Interface chemistry of a minibinder against a Pantoea tautomerase-like protein

An exposed β-strand beside a helix poses a double chemical problem: the strand's backbone needs hydrogen-bond partners, while the neighbouring nonpolar side chains must be covered without burying the charges around them. The 4-oxalocrotonate tautomerase-like domain-containing protein from Pantoea presented such a site to an 87-residue minibinder. All structures and outcomes here were computed predictions, untested by experiment.

Target sequence: MVHRRLPVRWWKPAKRDRSRRSTLSKKEEKRMPEIVVYAVEGRSAEQKKTLMVKITEAVVESFGVERDRVVVSIVETKASDKARGGVLYSERGK

Starting binder: DDDDDDNLIRIIIEPKKREGRKYYELRIYIYDKGGRIRRIYTDLIVRIFAEDEDLEAFLPLAIAIAEAILEVLIRPPTPYIIEIIDD

A model of the two together, with the target as the first chain:
Amino acid sequence: MVHRRLPVRWWKPAKRDRSRRSTLSKKEEKRMPEIVVYAVEGRSAEQKKTLMVKITEAVVESFGVERDRVVVSIVETKASDKARGGVLYSERGK
Amino acid sequence: DDDDDDNLIRIIIEPKKREGRKYYELRIYIYDKGGRIRRIYTDLIVRIFAEDEDLEAFLPLAIAIAEAILEVLIRPPTPYIIEIIDD
Repeated sequence: MVHRRLPVRWWKPAKRDRSRRSTLSKKEEKRMPEIVVYAVEGRSAEQKKTLMVKITEAVVESFGVERDRVVVSIVETKASDKARGGVLYSERGK
Repeated sequence: DDDDDDNLIRIIIEPKKREGRKYYELRIYIYDKGGRIRRIYTDLIVRIFAEDEDLEAFLPLAIAIAEAILEVLIRPPTPYIIEIIDD
């Protein structure tokens, strides 16, 4: 499988032209992406709401779809149900 | 120590397919000056599922979502790179 990695330098402002990235037509609204965020618990309800709102705004801006059509979900794992290197996330702050 | 404002954020956008569904997977890593993972242990993964359409058309959205996440998580701007994996 071929992988291409681009260094940070290619992220010059020309790639941030929002008008060029929003060229998707309205007739493609039936192709709404599903956005799922997987996170370990610990963030506040306010942080999670802000994240989902920002993701929604990105979808609306990029696809030109109505805000009410955008669905975002957050799937949380309990810190005691996830481990890295055999250490629970509930144990890592110590 | 507390002058470590030179953190680097690495965002990896990778096309994947599981159970017939195509999607972009975003993984966000925060490194300190030495390149070590410091805070987010890949505990924030975003999957952007396409409806069996051209996944490449969703790349600009994947980038926009990555930037929105940075805005929420990192409040003074932090240098970042985005790496796009080809299939």

Initially, the binder's third strand paired with the target, I45, R47 and F49 forming backbone hydrogen bonds with target Y38, V36 and E34, respectively. Its helix lay against target L51, K54, I55 and F63. Each step mutated the running best binder, and only improvements were carried forward.

Step 1. Grafting E53I onto the starting design improved its predicted grip on the target. The loop glutamate had no stable partner, whereas isoleucine rested against target F63, plausibly giving the ring a favourable nonpolar neighbour. As the binder shifted, its A50 also reached F63 and its F58 withdrew. E53I was kept.

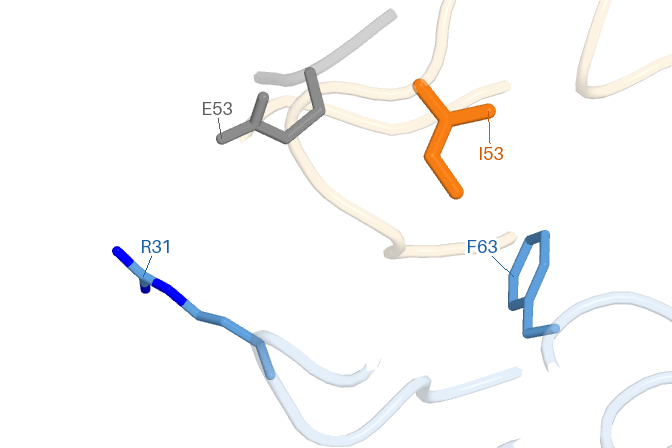
E53I near target R31 and F63, with the old side chain gray, the new one orange and target residues blue. Here and below, any dashes link polar atoms that lie close in one sampled model; the description keeps to bonds found in a majority of the models.

Step 2. After A68I/L73F, the binder showed a predicted gain in affinity over the running best. In the helix, I68 added target I55 to alanine's contact with K54. F73 retained leucine's contacts with target R43 and L51, reached Q47 and K48, and formed a backbone hydrogen bond to R43. Fuller packing against the target helix probably helped, although neither mutation was tested alone. Both were retained.

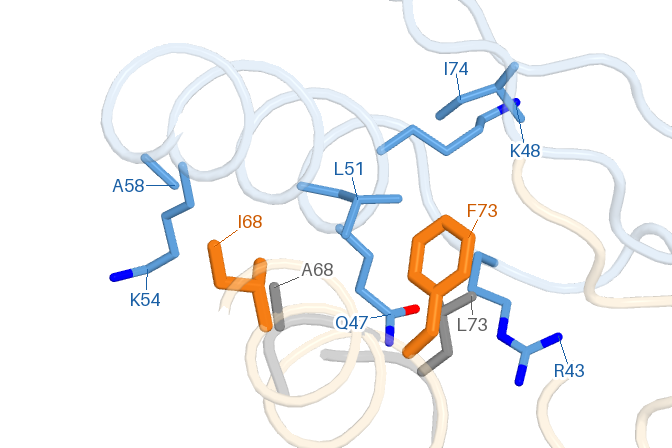
A68I/L73F with target R43, Q47, K48, L51 and K54, the old binder superposed on the new pose.

Step 3. R21Q/E51K/E56D/I68V: modelled binding held steady. On the second strand, Q21 removed a positive charge near target R31, while loop residue K51 exchanged a salt bridge to R31 for a backbone hydrogen bond. The shorter V68 lost target I55, and helix position 56 remained unengaged. Gains and losses may have cancelled, and the mutations were set aside.

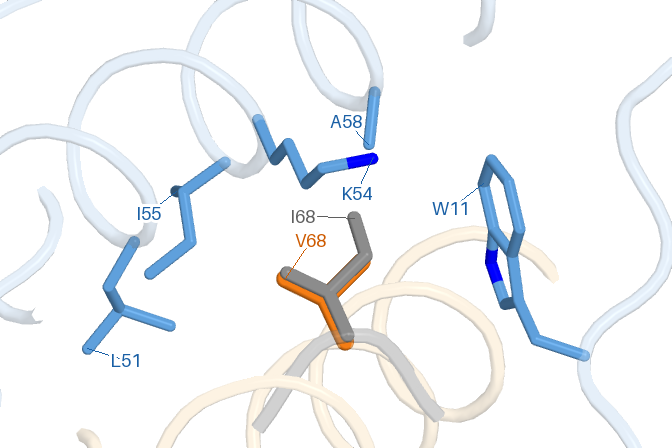
I68V with target L51, K54, I55 and A58.

Step 4. Introducing A50M/L59V left the predicted grip unchanged. Methionine kept the loop's contact with target F63 and extended to P33, while helix position 59 made no lasting contact as either residue. Position 50 apparently had room for a larger nonpolar group, but neither mutation was adopted.

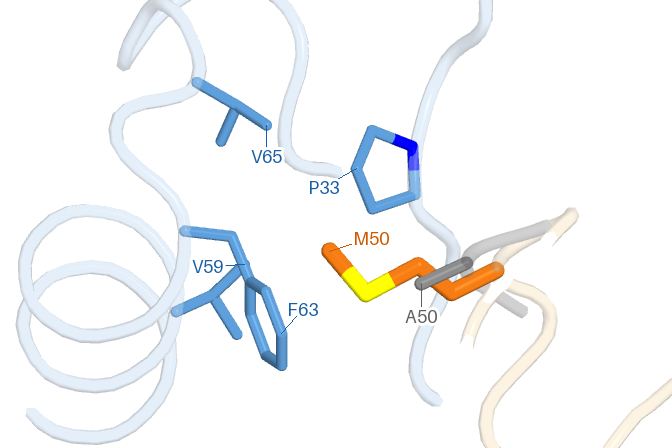
A50M among target P33, V59, F63 and V65.

Step 5. After I40D/L61W, the binder showed a loss in computed affinity. Aspartate gave up the loop isoleucine's packing against target R84. In the helix, tryptophan still met target V59, S62 and F63 but lost A58. Either the missing loop contact or a poor fit of the bulky indole could have been responsible, and both mutations were dropped.

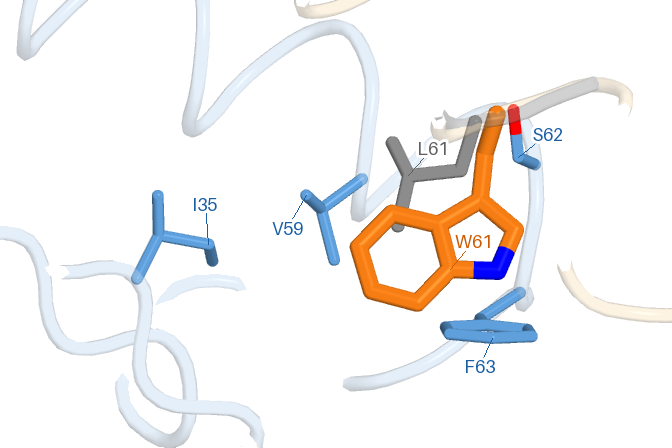
L61W with target I35, V59, S62 and F63, the old binder overlaid on the new pose.

Step 6. L44Y/F49M: predicted binding stayed level with the running best, which was retained. Both third-strand positions kept their target partners, A39 for residue 44 and E34 for residue 49. The main-chain hydrogen bond to E34 also survived, suggesting that strand pairing mattered more here than side-chain identity.

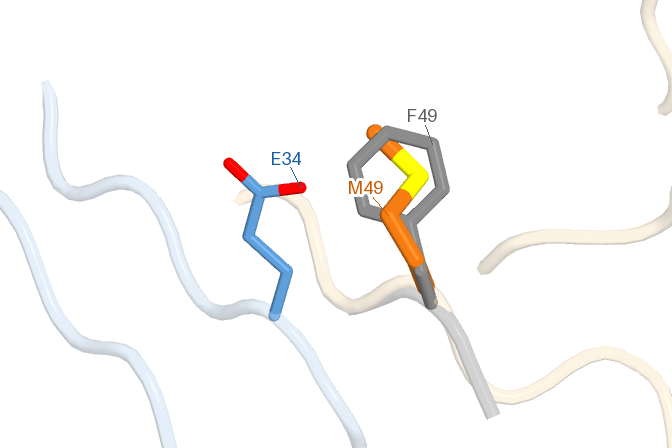
F49M beside target E34, the old binder superposed on the new pose.

Step 7. Grafting R21K/E51Q/L55S/L61Y onto the running best loosened its modelled grip. Q51 lost the salt bridge to target R31, and Y61 kept only F63 among leucine's target partners. Neither K21 nor helix residue S55 held a contact. A large aromatic at 61 had again accompanied a loss, hinting at crowding without isolating it. The set was discarded.

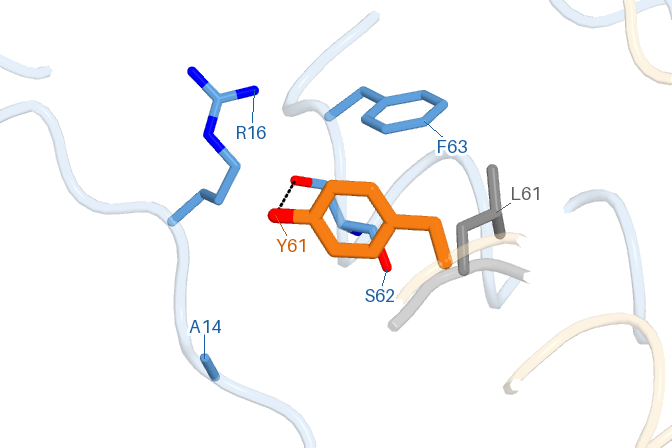
L61Y with target A14, R16, S62 and F63, the old binder overlaid on the new pose.

Step 8. After E51P/A57P, the binder showed a gain in predicted affinity. P51 traded the salt bridge with target R31 for packing against P33, and P57, early in the helix, grazed target F63 where alanine had made no stable contact. Binder T42 reached target Y89, while binder F58 replaced A50 and I53 against F63. Proline's restricted backbone may have favoured this arrangement. The pair was carried forward.

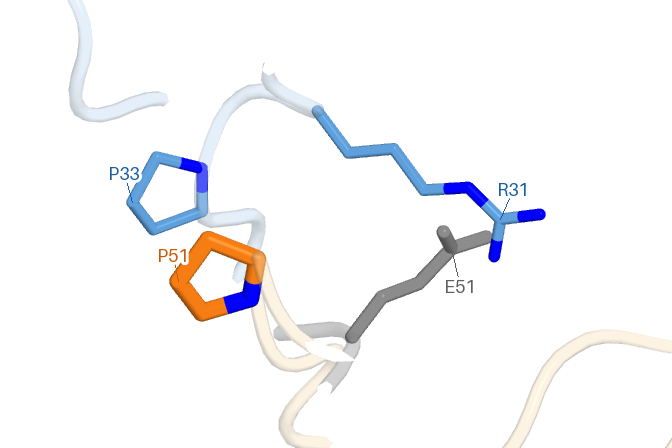
E51P near target R31 and P33, the old binder superposed on the new pose.

Step 9. E83Y: computed binding held steady. Neither glutamate nor tyrosine engaged the target from this fourth-strand position. A new contact between binder P60 and target W11 brought no evident benefit, and E83 stayed.

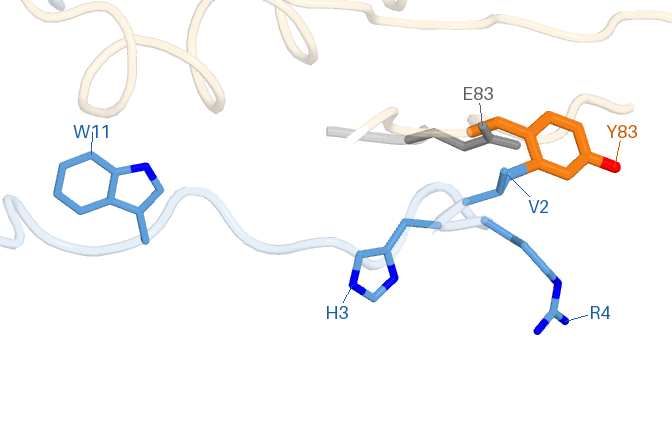
E83Y with target V2, H3, R4 and W11.

Step 10. Placing R47K on the running best left its expected grip unchanged. Like arginine, lysine lay against target Y38 and preserved the third strand's backbone bond to V36. Either long, basic side chain seemed adequate, and arginine remained.

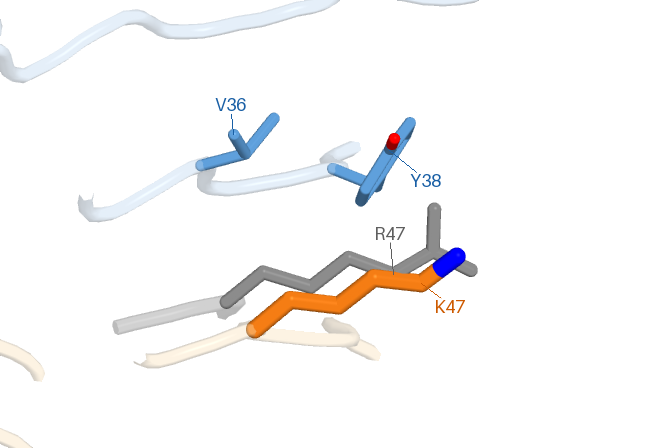
R47K beside target V36 and Y38.

Step 11. After P76G, the binder showed parity in predicted affinity with the running best. This loop position had no persistent target contact before or after, and glycine's added flexibility appeared to matter little. The mutation was not kept.

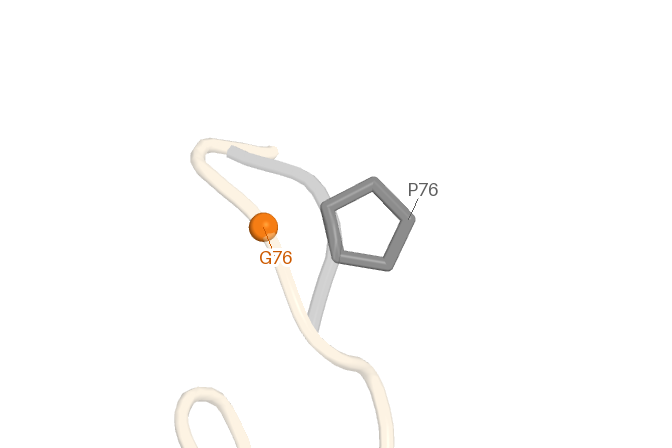
P76G, the old binder overlaid on the new pose, with no target residue near enough to draw.

Step 12. E14F/P51Q/I74V/D86S: modelled binding deteriorated. Q51 abandoned target P33 and only brushed K30. In other loops, V74 lost a marginal contact with target R43, and S86 exchanged faint contacts with target K12 and P13 for M1 and V2. First-strand position 14 stayed unengaged, and binder T42 left target Y89. Losing the proline was a plausible but unisolated cause, and the set was rejected.

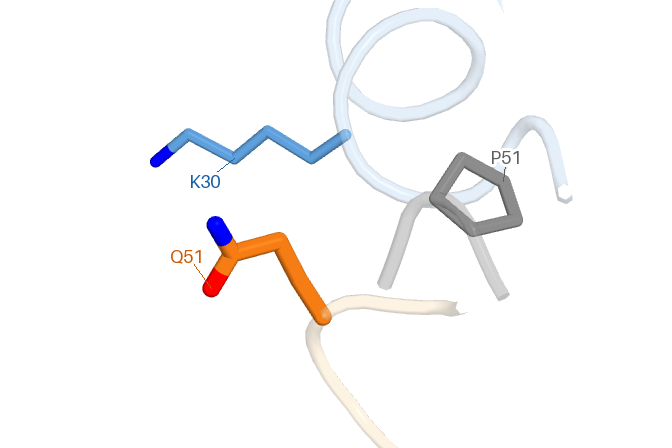
P51Q near target K30, the old binder superposed on the new pose.

Step 13. Grafting D2N/Y41R/F58Q/L61A onto the running best improved its predicted grip. In the helix, Q58 and A61 both kept target F63, although alanine relinquished A58, V59 and S62. Third-strand R41 skimmed target Y89, R92 and G93, where tyrosine had rested on G93, and position 2 remained unengaged. Binder A50 and I53 returned to F63, and D52 hydrogen-bonded to the backbone of target R31. Smaller helix side chains may have let this loop settle, but no single mutation could be credited. All were retained.

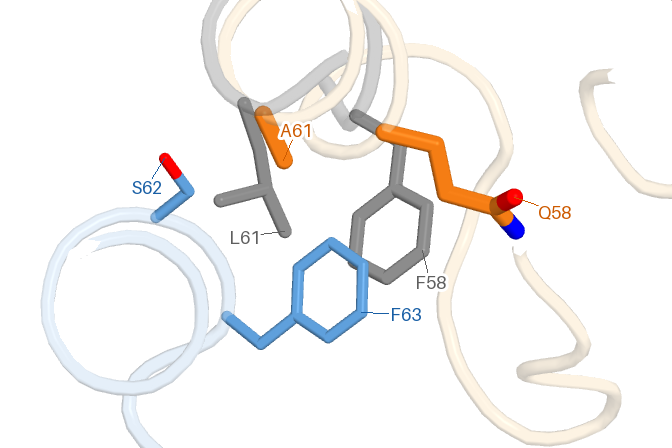
F58Q/L61A with target S62 and F63, the old binder overlaid on the new pose.

Step 14. After A50E, the binder showed a large loss in computed affinity. Glutamate lay against target R31 instead of F63, and the shifted binder lost contacts from I40 to target R84 and R92, and from T42 to Y89. Since methionine had been tolerated earlier, charge beside a nonpolar patch was a likelier cause than size. Alanine stayed.

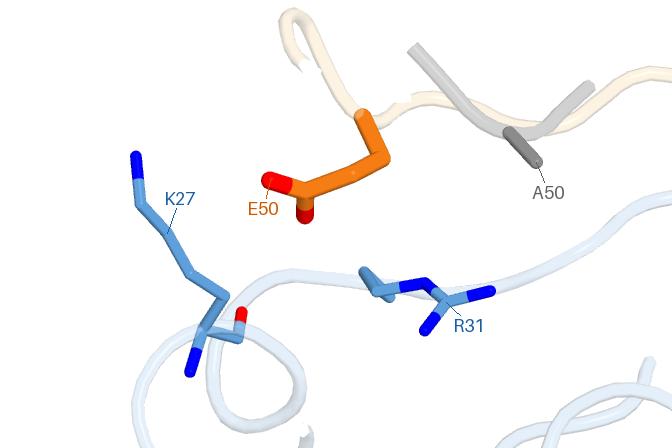
A50E with target K27 and R31, the old binder superposed on the new pose.

Step 15. F73Q: predicted binding deteriorated sharply. Glutamine hydrogen-bonded to target R43 but lost the ring's packing against R43, Q47, K48 and L51, while binder A50 and I53 slipped off target F63. A polar amide apparently could not replace a broad nonpolar surface against the aliphatic parts of these residues. The mutation was discarded.

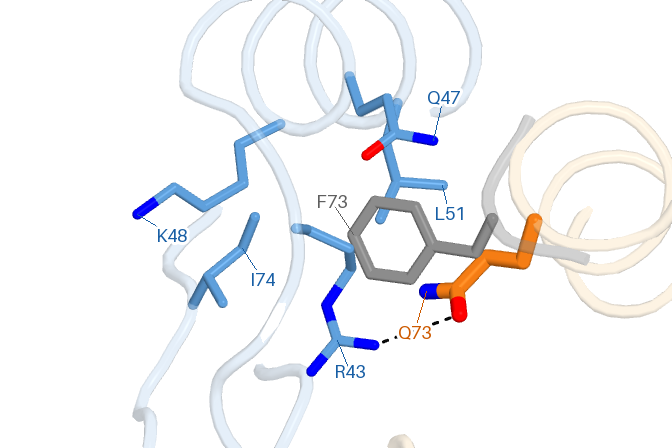
F73Q among target R43, Q47, K48, L51 and I74.

Step 16. Adding I81T left the modelled grip unchanged. On the fourth strand, threonine lightly touched target W10, where isoleucine had no lasting partner. Binder I63 gained target W11, and D52 exchanged its hydrogen bond to target R31 for packing. The position seemed peripheral, and I81T was not adopted.

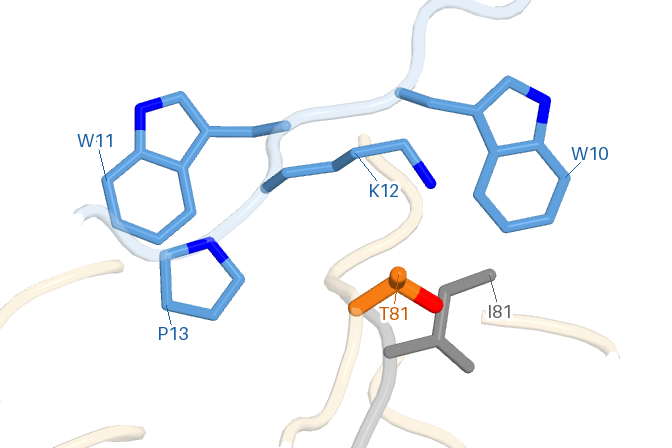
I81T near target W10, W11, K12 and P13.

The best design came from step 13 and was predicted to bind far better than the start. It carried D2N/Y41R/E51P/E53I/A57P/F58Q/L61A/A68I/L73F.

Final binder: DNDDDDNLIRIIIEPKKREGRKYYELRIYIYDKGGRIRRIRTDLIVRIFAPDIDLEPQLPAAIAIAEIILEVFIRPPTPYIIEIIDD

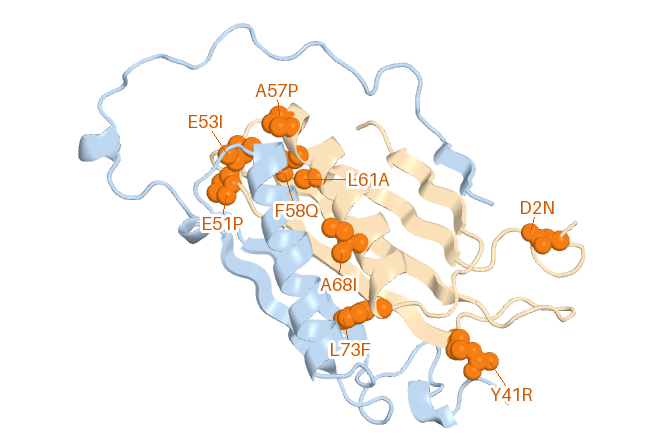
The final complex, with the target pale blue, the binder pale orange and side chains differing from the start as orange spheres.

Overall, the predictions favoured a binder whose residues 45–49 paired through the backbone with target E34–Y38, with some latitude in side chains at 44, 47 and 49. Beside this strand, binder I40 and T42 met target R84 and Y89, and acidic D43 formed salt bridges with target K82 and R84. Nonpolar binder residues I65, I68, I69 and V72 covered the target helix around L51, K54 and I55, with a large hydrophobe, here phenylalanine, preferred at 73. Around target F63, the favoured binder combined nonpolar residues at 50 and 53 with prolines at 51 and 57 and alanine at 61, although the prolines and alanine were only introduced alongside other mutations. The predictions argued most clearly against glutamate at 50 and glutamine at 73, and more tentatively against bulky aromatics at 61 and glutamine at 51.